The target is the STAS domain-containing protein from Geodermatophilus.

Target sequence: MLHTHDRALVATLDRSAGTIRVSGHLTSLGADLVRGTADQLRSDGHLRVTLDVRGVRAADDEGWAVLRELHRDFRRDGGELLIRG

Starting antibody Fv, numbered sequentially along each chain: VH: QVQLVQSGAEVKKPGSSVKVSCKASGGTSVAEVIGWVRQAPGQGLEWVGSVIIGLEIANYARKFQGRVTITADKSSNIAYMELTSLRFEDTAVYYCARVANRDDDSGDPDSDYGLDVWGQGTTVTVSS VL: QSALTQPPSASGSPGQSVTISCTGTYNDVENYGGVSWYQQHAGKVPKLMIFEDSKRPSGVPDRFSGSKSGNTASLTVSGLQAEDEADYYCSSHIYSDNTYVFGGGTKLTVL

The two are predicted to dock like this:
């Protein structure tokens, strides 16, 4: 979990469901943490990973860009990143 | 207050395309989702698809895959729905609607808040 | 696309209660979200009346109530008024493909 005072991204992992829930500020650093977590779930056998971004209160362009790339990468590799807003 | 304002009515010929816009204003969510729902004359509500505006990532009902493209311009907060190869049965009112978010930040992942704000609708008439 | 089944019509007299059912497979909570209900007067845009099975948005009177048991969700309109005459749709979120489904609608007539 990455944490700075007012800009921390908090992520909660439900490993059995293959779900990542995030809140706080989505920077490129936080989005990279999400990417690592999603990649781990995929290697654990989750073809579909759910990423819940409803708790994101602020995001920069780089953070969004990392998530777009991750979404594309999952689809290219035969899986799916299901993003809930 | 969140408001959704849609583009005006369209009359189109079969085989052509239509693109409807939906400008969202007054929203505070950075992960705002705009959905598209259609209603043919005398018929019920039918889900078309959605887009997360900040991500510009869309999702489509299976019935419409291949014919619909949903996009967003996050800088202007406008969602678009484009339907191609129009048929007479595509005559309908097309609504945009916002997936509701709570005023608190509980982030309950099992919550489904419904479609709390609706645009005024855009009538698309497919006629020869 | 109607995986949610509603009666096509319902009716009641002013002051009575009417219950509209919505039956589907949404007891699989891993794949289905809570049930929402929408009211649509003729020629008007739909209005959210109930979400998460039983919750009311701000401004919706408490005579509109929702419940869910097993595969059946219910909208109850108590103290029926002439203005309640409208079409009512249930809806649920299908998580596995991130789409929504609507019931076929129920026309409520106030006698």
């Amino acid at each position: 979990m990455l944490h700075t005072h007012d800009r921390a991204l908090v992520a909660t992992l439900d490993r059995s469901a293959g779900t990542i829930r995030v809140s706080g500020h989505l920077t490129s650093l936080g989005a990279d943490l999400v990417r690592g977590t999603a990649d781990q779930l995929r290697s654990d056998g989750h073809l579909r990973v759910t990423l819940d971004v409803r708790g994101v209160r602020a995001a920069d362009d780089e953070g969004w860009a990392v998530l777009r790339e991750l979404h594309r990468d999952f689809r290219r590799d035969g899986g799916e990143l299901l993003i809930r807003g | 207050q969140v408001q959704l304002v849609q583009s005006g009515a369209e009359v189109k010929k079969p085989g052509s395309s239509v693109k409807v816009s939906c400008k969202a204003s007054g929203g505070t969510s950075v992960a705002e989702v705009i959905g598209w729902v259609r209603q043919a004359p005398g018929q019920g509500l039918e889900w078309v698809g959605s887009v997360i505006i900040g991500l510009e990532i869309a999702n489509y009902a299976r019935k419409f895959q291949g014919r619909v493209t949903i996009t967003a311009d996050k800088s202007s907060n406008i969602a678009y729905m484009e339907l191609t190869s129009l048929r007479f049965e595509d005559t309908a009112v097309y609504y945009c609607a916002r997936v509701a978010n709570r005023d608190d930040d509980s982030g309950d992942p099992d919550s489904d808040y419904g479609l709390d704000v609706w645009g005024q609708g855009t009538t698309v008439t497919v006629s020869s | 696309q109607s995986a949610l089944t509603q009666p096509p019509s319902a009716s009641g007299s002013p002051g009575q209660s009417v219950t509209i059912s919505c039956t589907g497979t949404y007891n699989d909570v891993e794949n289905y979200g809570g049930v929402s209900w929408y009211q649509q007067h003729a020629g008007k845009v739909p209005k959210l009346m109930i979400f998460e099975d039983s919750k009311r948005p701000s401004g919706v009177p408490d005579r509109f109530s929702g419940s869910k048991s097993g595969n059946t969700a219910s909208l109850t309109v108590s103290g029926l008024q002439a203005e309640d005459e409208a079409d009512y749709y249930c809806s649920s979120h299908i998580y596995s493909d991130n789409t929504y489904v609507f019931g076929g609608g129920t026309k409520l007539t106030v006698l």

All structures and binding changes here are computer predictions, not laboratory measurements.

## Heavy-chain G54R

Q: What happens when G54R puts an arginine into CDR-H2?

A: Predicted affinity increases. Glycine offers only a backbone hydrogen bond to target R68. Arginine keeps it, packs against target W64 and forms a salt bridge with target D61. Reaching this helical patch with a suitable side chain seems to outweigh heavy-chain L55 losing its contacts with target L67 and R68. This variant becomes the baseline.

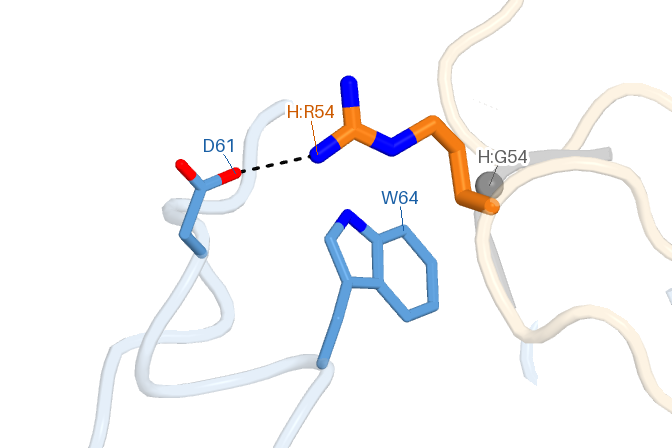
Heavy-chain G54R with target D61 and W64; close-ups show the old side chain in gray, the new in orange and target residues in blue. The close-ups each come from a single predicted structure, whose polar contacts are dashed; the text follows the consensus of the predictions, so the two can differ.

## Heavy-chain R54Y and N101W

Q: How do two aromatics fare, R54Y in CDR-H2 and N101W in CDR-H3?

A: The variant is predicted to bind far worse. Tyrosine retains the contacts with target W64 and R68 but cannot form the D61 salt bridge. Tryptophan lies against target R54, as asparagine does, and also reaches G85. This pair alone cannot tell us which mutation costs more. The baseline stands.

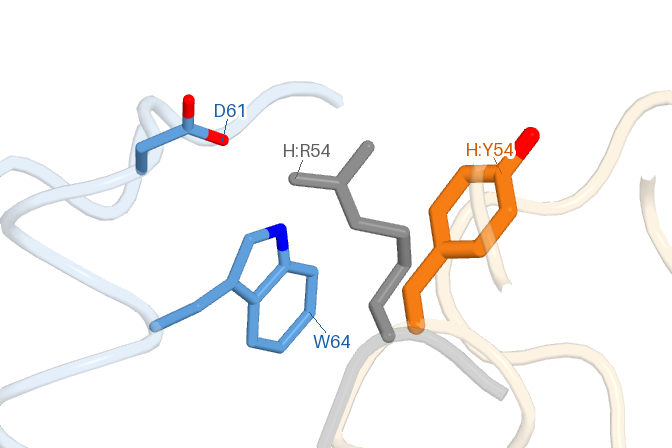
Heavy-chain R54Y with target D61 and W64.

## Heavy-chain R54Y

Q: What about R54Y by itself?

A: Predicted affinity decreases, though less steeply, suggesting that N101W adds a penalty of its own in the pair. Again the contacts with target W64 and R68 survive and the D61 bridge goes. The lost charge may contribute, but so may the fit of a broad, rigid ring. Arginine stays.

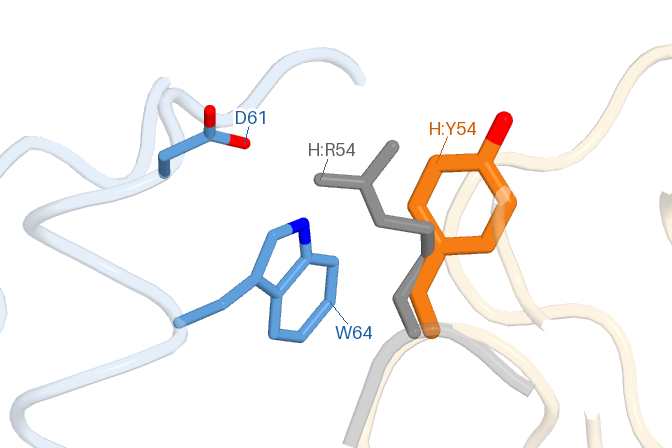
Heavy-chain R54Y beside target D61 and W64.

## Heavy-chain L55P

Q: Next door in CDR-H2, what does L55P do?

A: It is expected to reduce affinity sharply. Leucine rests against target W64 and I83, whereas with proline the complex cannot be placed reliably. Proline restricts the backbone and lacks an amide hydrogen, so it may distort the loop. The mutation is dropped.

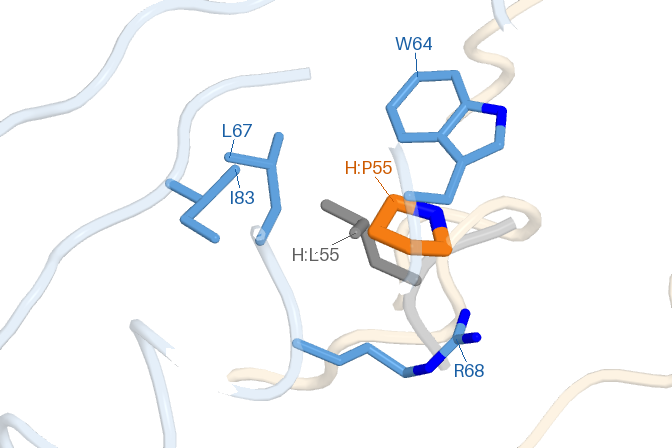
Heavy-chain L55P with target W64, L67, R68 and I83.

## Heavy-chain G107S

Q: Does G107S in CDR-H3 make a difference?

A: Predicted affinity is essentially unchanged. Neither residue makes lasting contact with the target, which probably explains the tolerance. Elsewhere, heavy-chain R102 comes close to the like charge of target R57. The baseline keeps glycine.

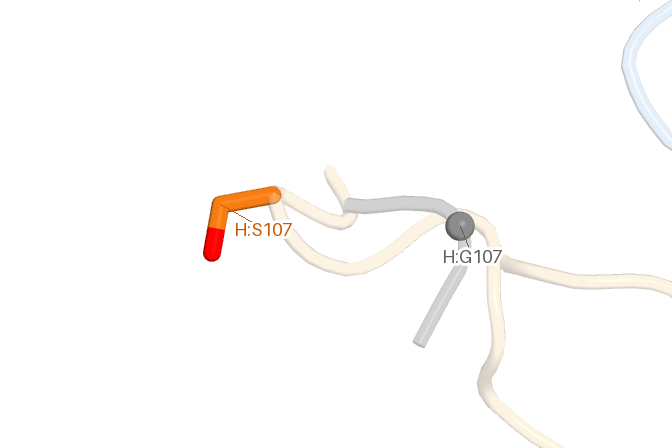
Heavy-chain G107S, with the old binder laid onto the new pose and no target residue near enough to draw.

## Heavy-chain R54M and I57N

Q: What follows from combining R54M and I57N in CDR-H2?

A: The pair is predicted to be damaging. Methionine preserves the contacts with target W64 and R68, without the D61 bridge. At position 57, isoleucine packs against target R68 and H71, while asparagine hydrogen-bonds to H71 and touches I83. Trading a hydrophobic contact for a polar one may be costly, but the two effects cannot be separated. Neither mutation is kept.

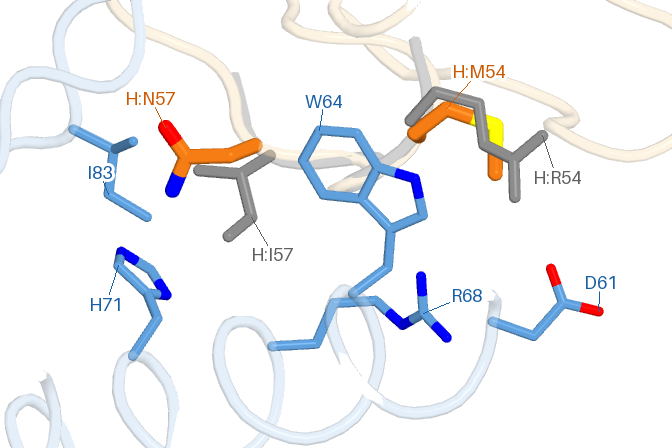
Heavy-chain R54M and I57N with target D61, W64, R68, H71 and I83.

## Light-chain Y95I

Q: Turning to CDR-L3, how does Y95I fare?

A: It is expected to enhance affinity. Tyrosine lies against target R84, while the smaller isoleucine only grazes L82 on the same strand. These contacts do not explain the gain. Y95I joins the baseline.

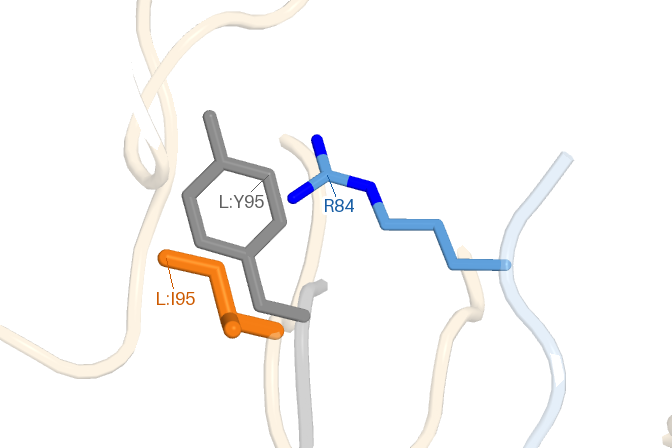
Light-chain Y95I with target R84.

## Heavy-chain Y113K

Q: What is the effect of Y113K in CDR-H3?

A: Predicted affinity falls, although neither residue contacts the target consistently. The cause is therefore unclear. Tyrosine may support the loop, or added positive charge may suit this arginine-rich target poorly. Tyrosine remains.

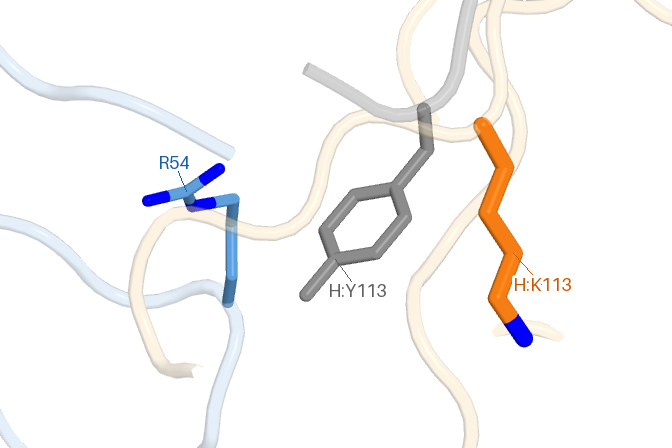
Heavy-chain Y113K with target R54.

## Heavy-chain V30I and I57T

Q: Suppose V30I in CDR-H1 comes with I57T in CDR-H2?

A: Predicted affinity decreases greatly. Residue 30 touches target R57, A58 and W64 both before and after. Threonine at 57 keeps target H71 but loses R68, which heavy-chain L55 now contacts. Both variants that make position 57 polar fare worse, hinting that it prefers a hydrophobic side chain, but each carries a second mutation. The baseline is unchanged.

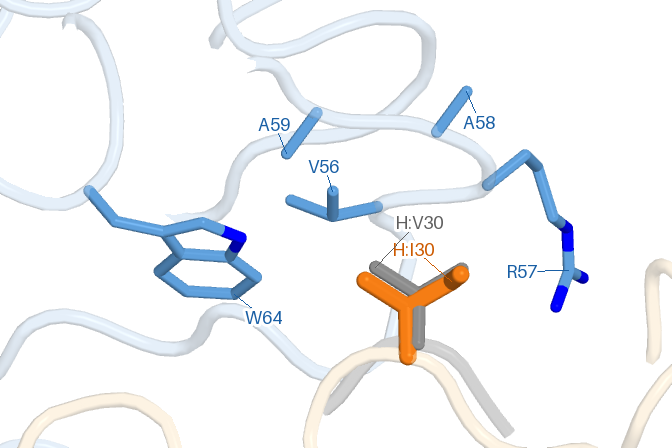
Heavy-chain V30I with target V56, R57, A58, A59 and W64.

## Heavy-chain L55A

Q: What if L55A trims this CDR-H2 side chain to a methyl group?

A: The mutation is predicted to be tolerated, with no clear gain. Alanine keeps target W64, gives up I83 and makes a backbone hydrogen bond to R68. Its neighbors appear to compensate: heavy-chain I57 picks up I83, and heavy-chain K74 pairs with D61 as heavy-chain R54 lets go. Proline's penalty thus probably reflects backbone geometry more than the missing leucine. The baseline retains L55.

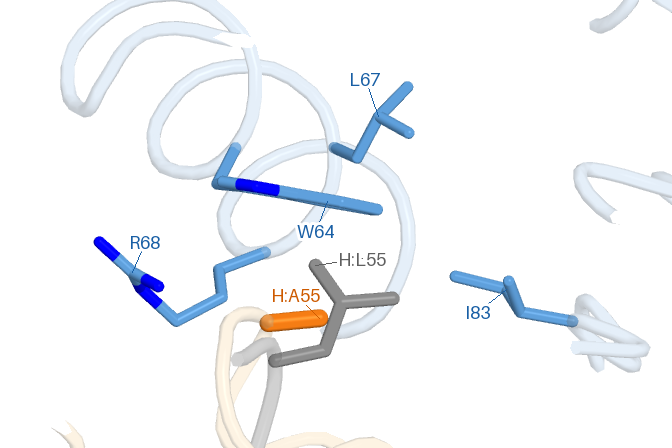
Heavy-chain L55A with target W64, L67, R68 and I83.

## Heavy-chain D103S and light-chain S96V

Q: How does D103S in CDR-H3 combine with S96V in CDR-L3?

A: The variant is predicted to bind worse. Aspartate's faint contact with target R54 disappears. Serine 96 makes a backbone hydrogen bond to target R48, whereas valine merely brushes L82. Heavy-chain R54 also loses its D61 bridge. Any of these losses could matter, and both mutations are discarded.

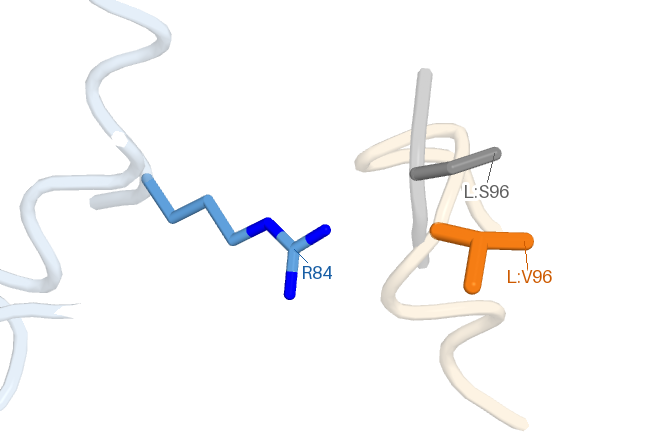
Light-chain S96V with target R84.

## Heavy-chain A31I

Q: What does A31I bring to CDR-H1?

A: It is predicted to be advantageous. Alanine only just reaches target V53, W64 and G85, while isoleucine packs against them all. The larger hydrophobic side chain plausibly fills space that alanine leaves empty. Heavy-chain L55 also regains target L67, though heavy-chain R54 loses its backbone bond to R68. A31I is carried forward.

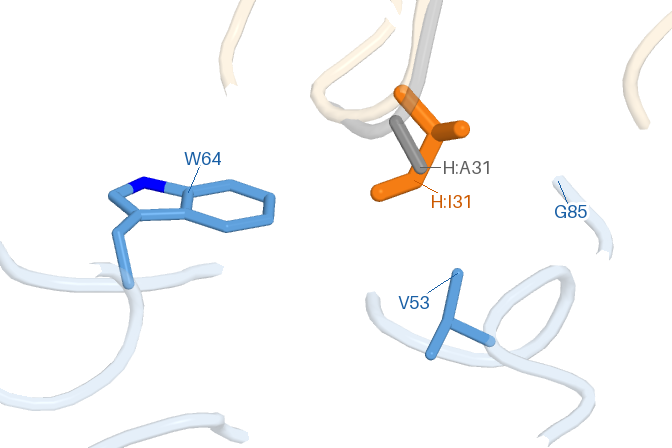
Heavy-chain A31I with target V53, W64 and G85.

## Heavy-chain V33I

Q: And V33I, two residues along in CDR-H1?

A: This mutation is expected to reduce affinity. Both side chains pack against target G85, so the extra carbon finds no new partner. Several contacts appear elsewhere, but heavy-chain I57 loses target R68. Crowding is possible, though the contacts give no clear answer. Valine stays.

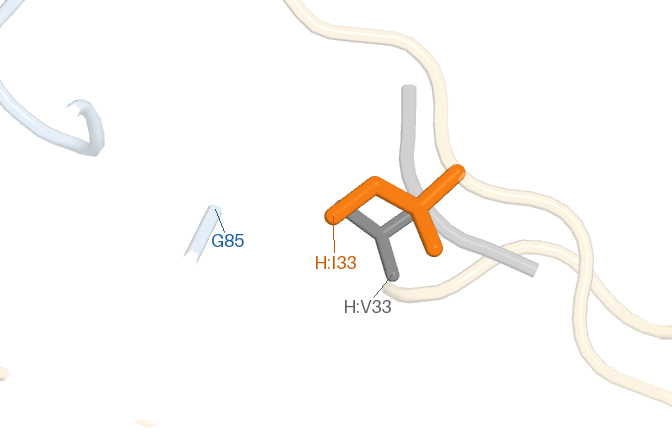
Heavy-chain V33I with target G85.

## Heavy-chain R54I

Q: Back in CDR-H2, what comes of R54I?

A: Predicted affinity holds about level. Isoleucine gives up the salt bridge to target D61 but keeps W64, restores the backbone bond to R68 and removes a positive charge from beside that arginine. The bridge is therefore not essential, and its loss alone is unlikely to explain the tyrosine result. Side-chain shape against W64 may matter as much. The baseline keeps arginine.

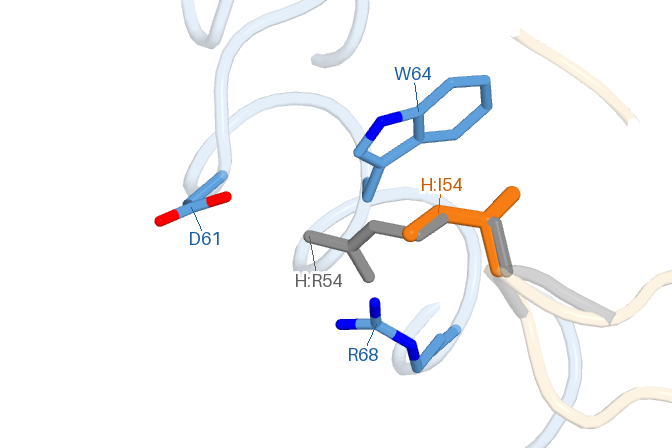
Heavy-chain R54I with target D61, W64 and R68.

## Light-chain H93Y and I94V

Q: What do H93Y and I94V do together in CDR-L3?

A: The variant is predicted to bind better. Histidine hydrogen-bonds to target R84 and packs against it, while tyrosine keeps only the packing. Residue 94 has no stable target contact in either form. Elsewhere, heavy-chain D105 gains packing against target R57, and light-chain N98 loses it against R84. Tyrosine's larger ring may suit the flat charged group of arginine, but neither mutation is tested alone. Both are kept.

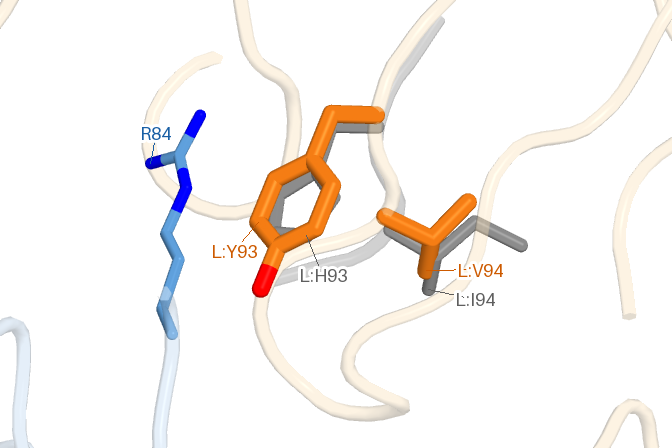
Light-chain H93Y and I94V with target R84.

## The resulting design

The best design combines heavy-chain A31I and G54R with light-chain H93Y, I94V and Y95I. It is predicted to bind far better than the starting antibody, with a confidently modelled interface.

Final sequence: VH: QVQLVQSGAEVKKPGSSVKVSCKASGGTSVIEVIGWVRQAPGQGLEWVGSVIIRLEIANYARKFQGRVTITADKSSNIAYMELTSLRFEDTAVYYCARVANRDDDSGDPDSDYGLDVWGQGTTVTVSS VL: QSALTQPPSASGSPGQSVTISCTGTYNDVENYGGVSWYQQHAGKVPKLMIFEDSKRPSGVPDRFSGSKSGNTASLTVSGLQAEDEADYYCSSYVISDNTYVFGGGTKLTVL

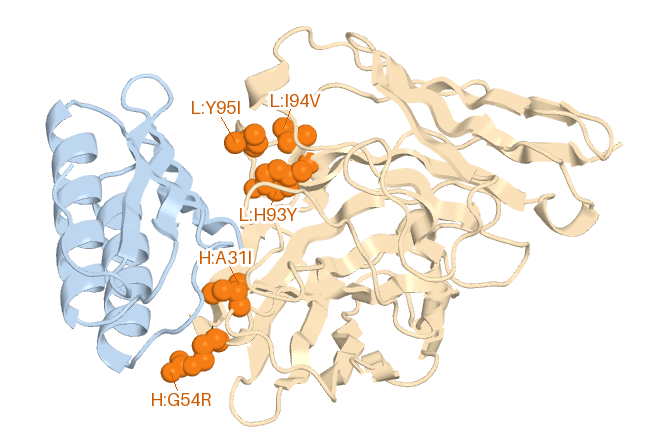
The final complex, with the target in pale blue, the binder in pale orange and side chains that differ from the start as orange spheres.

## What this target wants

The predictions favor hydrophobic packing around target W64 and the nearby V53, I83 and G85. Heavy-chain V30, I31, V33, I52 and L55 supply it, while I57 covers target R68 and H71. Size matters position by position: isoleucine is preferred to alanine at 31, valine to isoleucine at 33, and 55 accepts leucine or alanine. At heavy-chain 54, arginine and isoleucine do about equally well, both lying against W64.

Around this core, the modelled interface meets the target's arginines with acidic and polar groups. Heavy-chain D105, D110 and D112 pair with target R57, R21 and R84, respectively, although no variant tests them. Backbone hydrogen bonds join heavy-chain residues 109 to 111 with target R54, and light-chain S96 with target R48. The light chain is favored with isoleucine at 95 and with Y93, accompanied by V94, against target R84.

The predictions argue against proline at heavy-chain 55, tyrosine at 54 and lysine at 113. On weaker evidence from paired mutations, they also disfavor polar residues at heavy-chain 57, tryptophan at 101, and heavy-chain D103S together with light-chain S96V.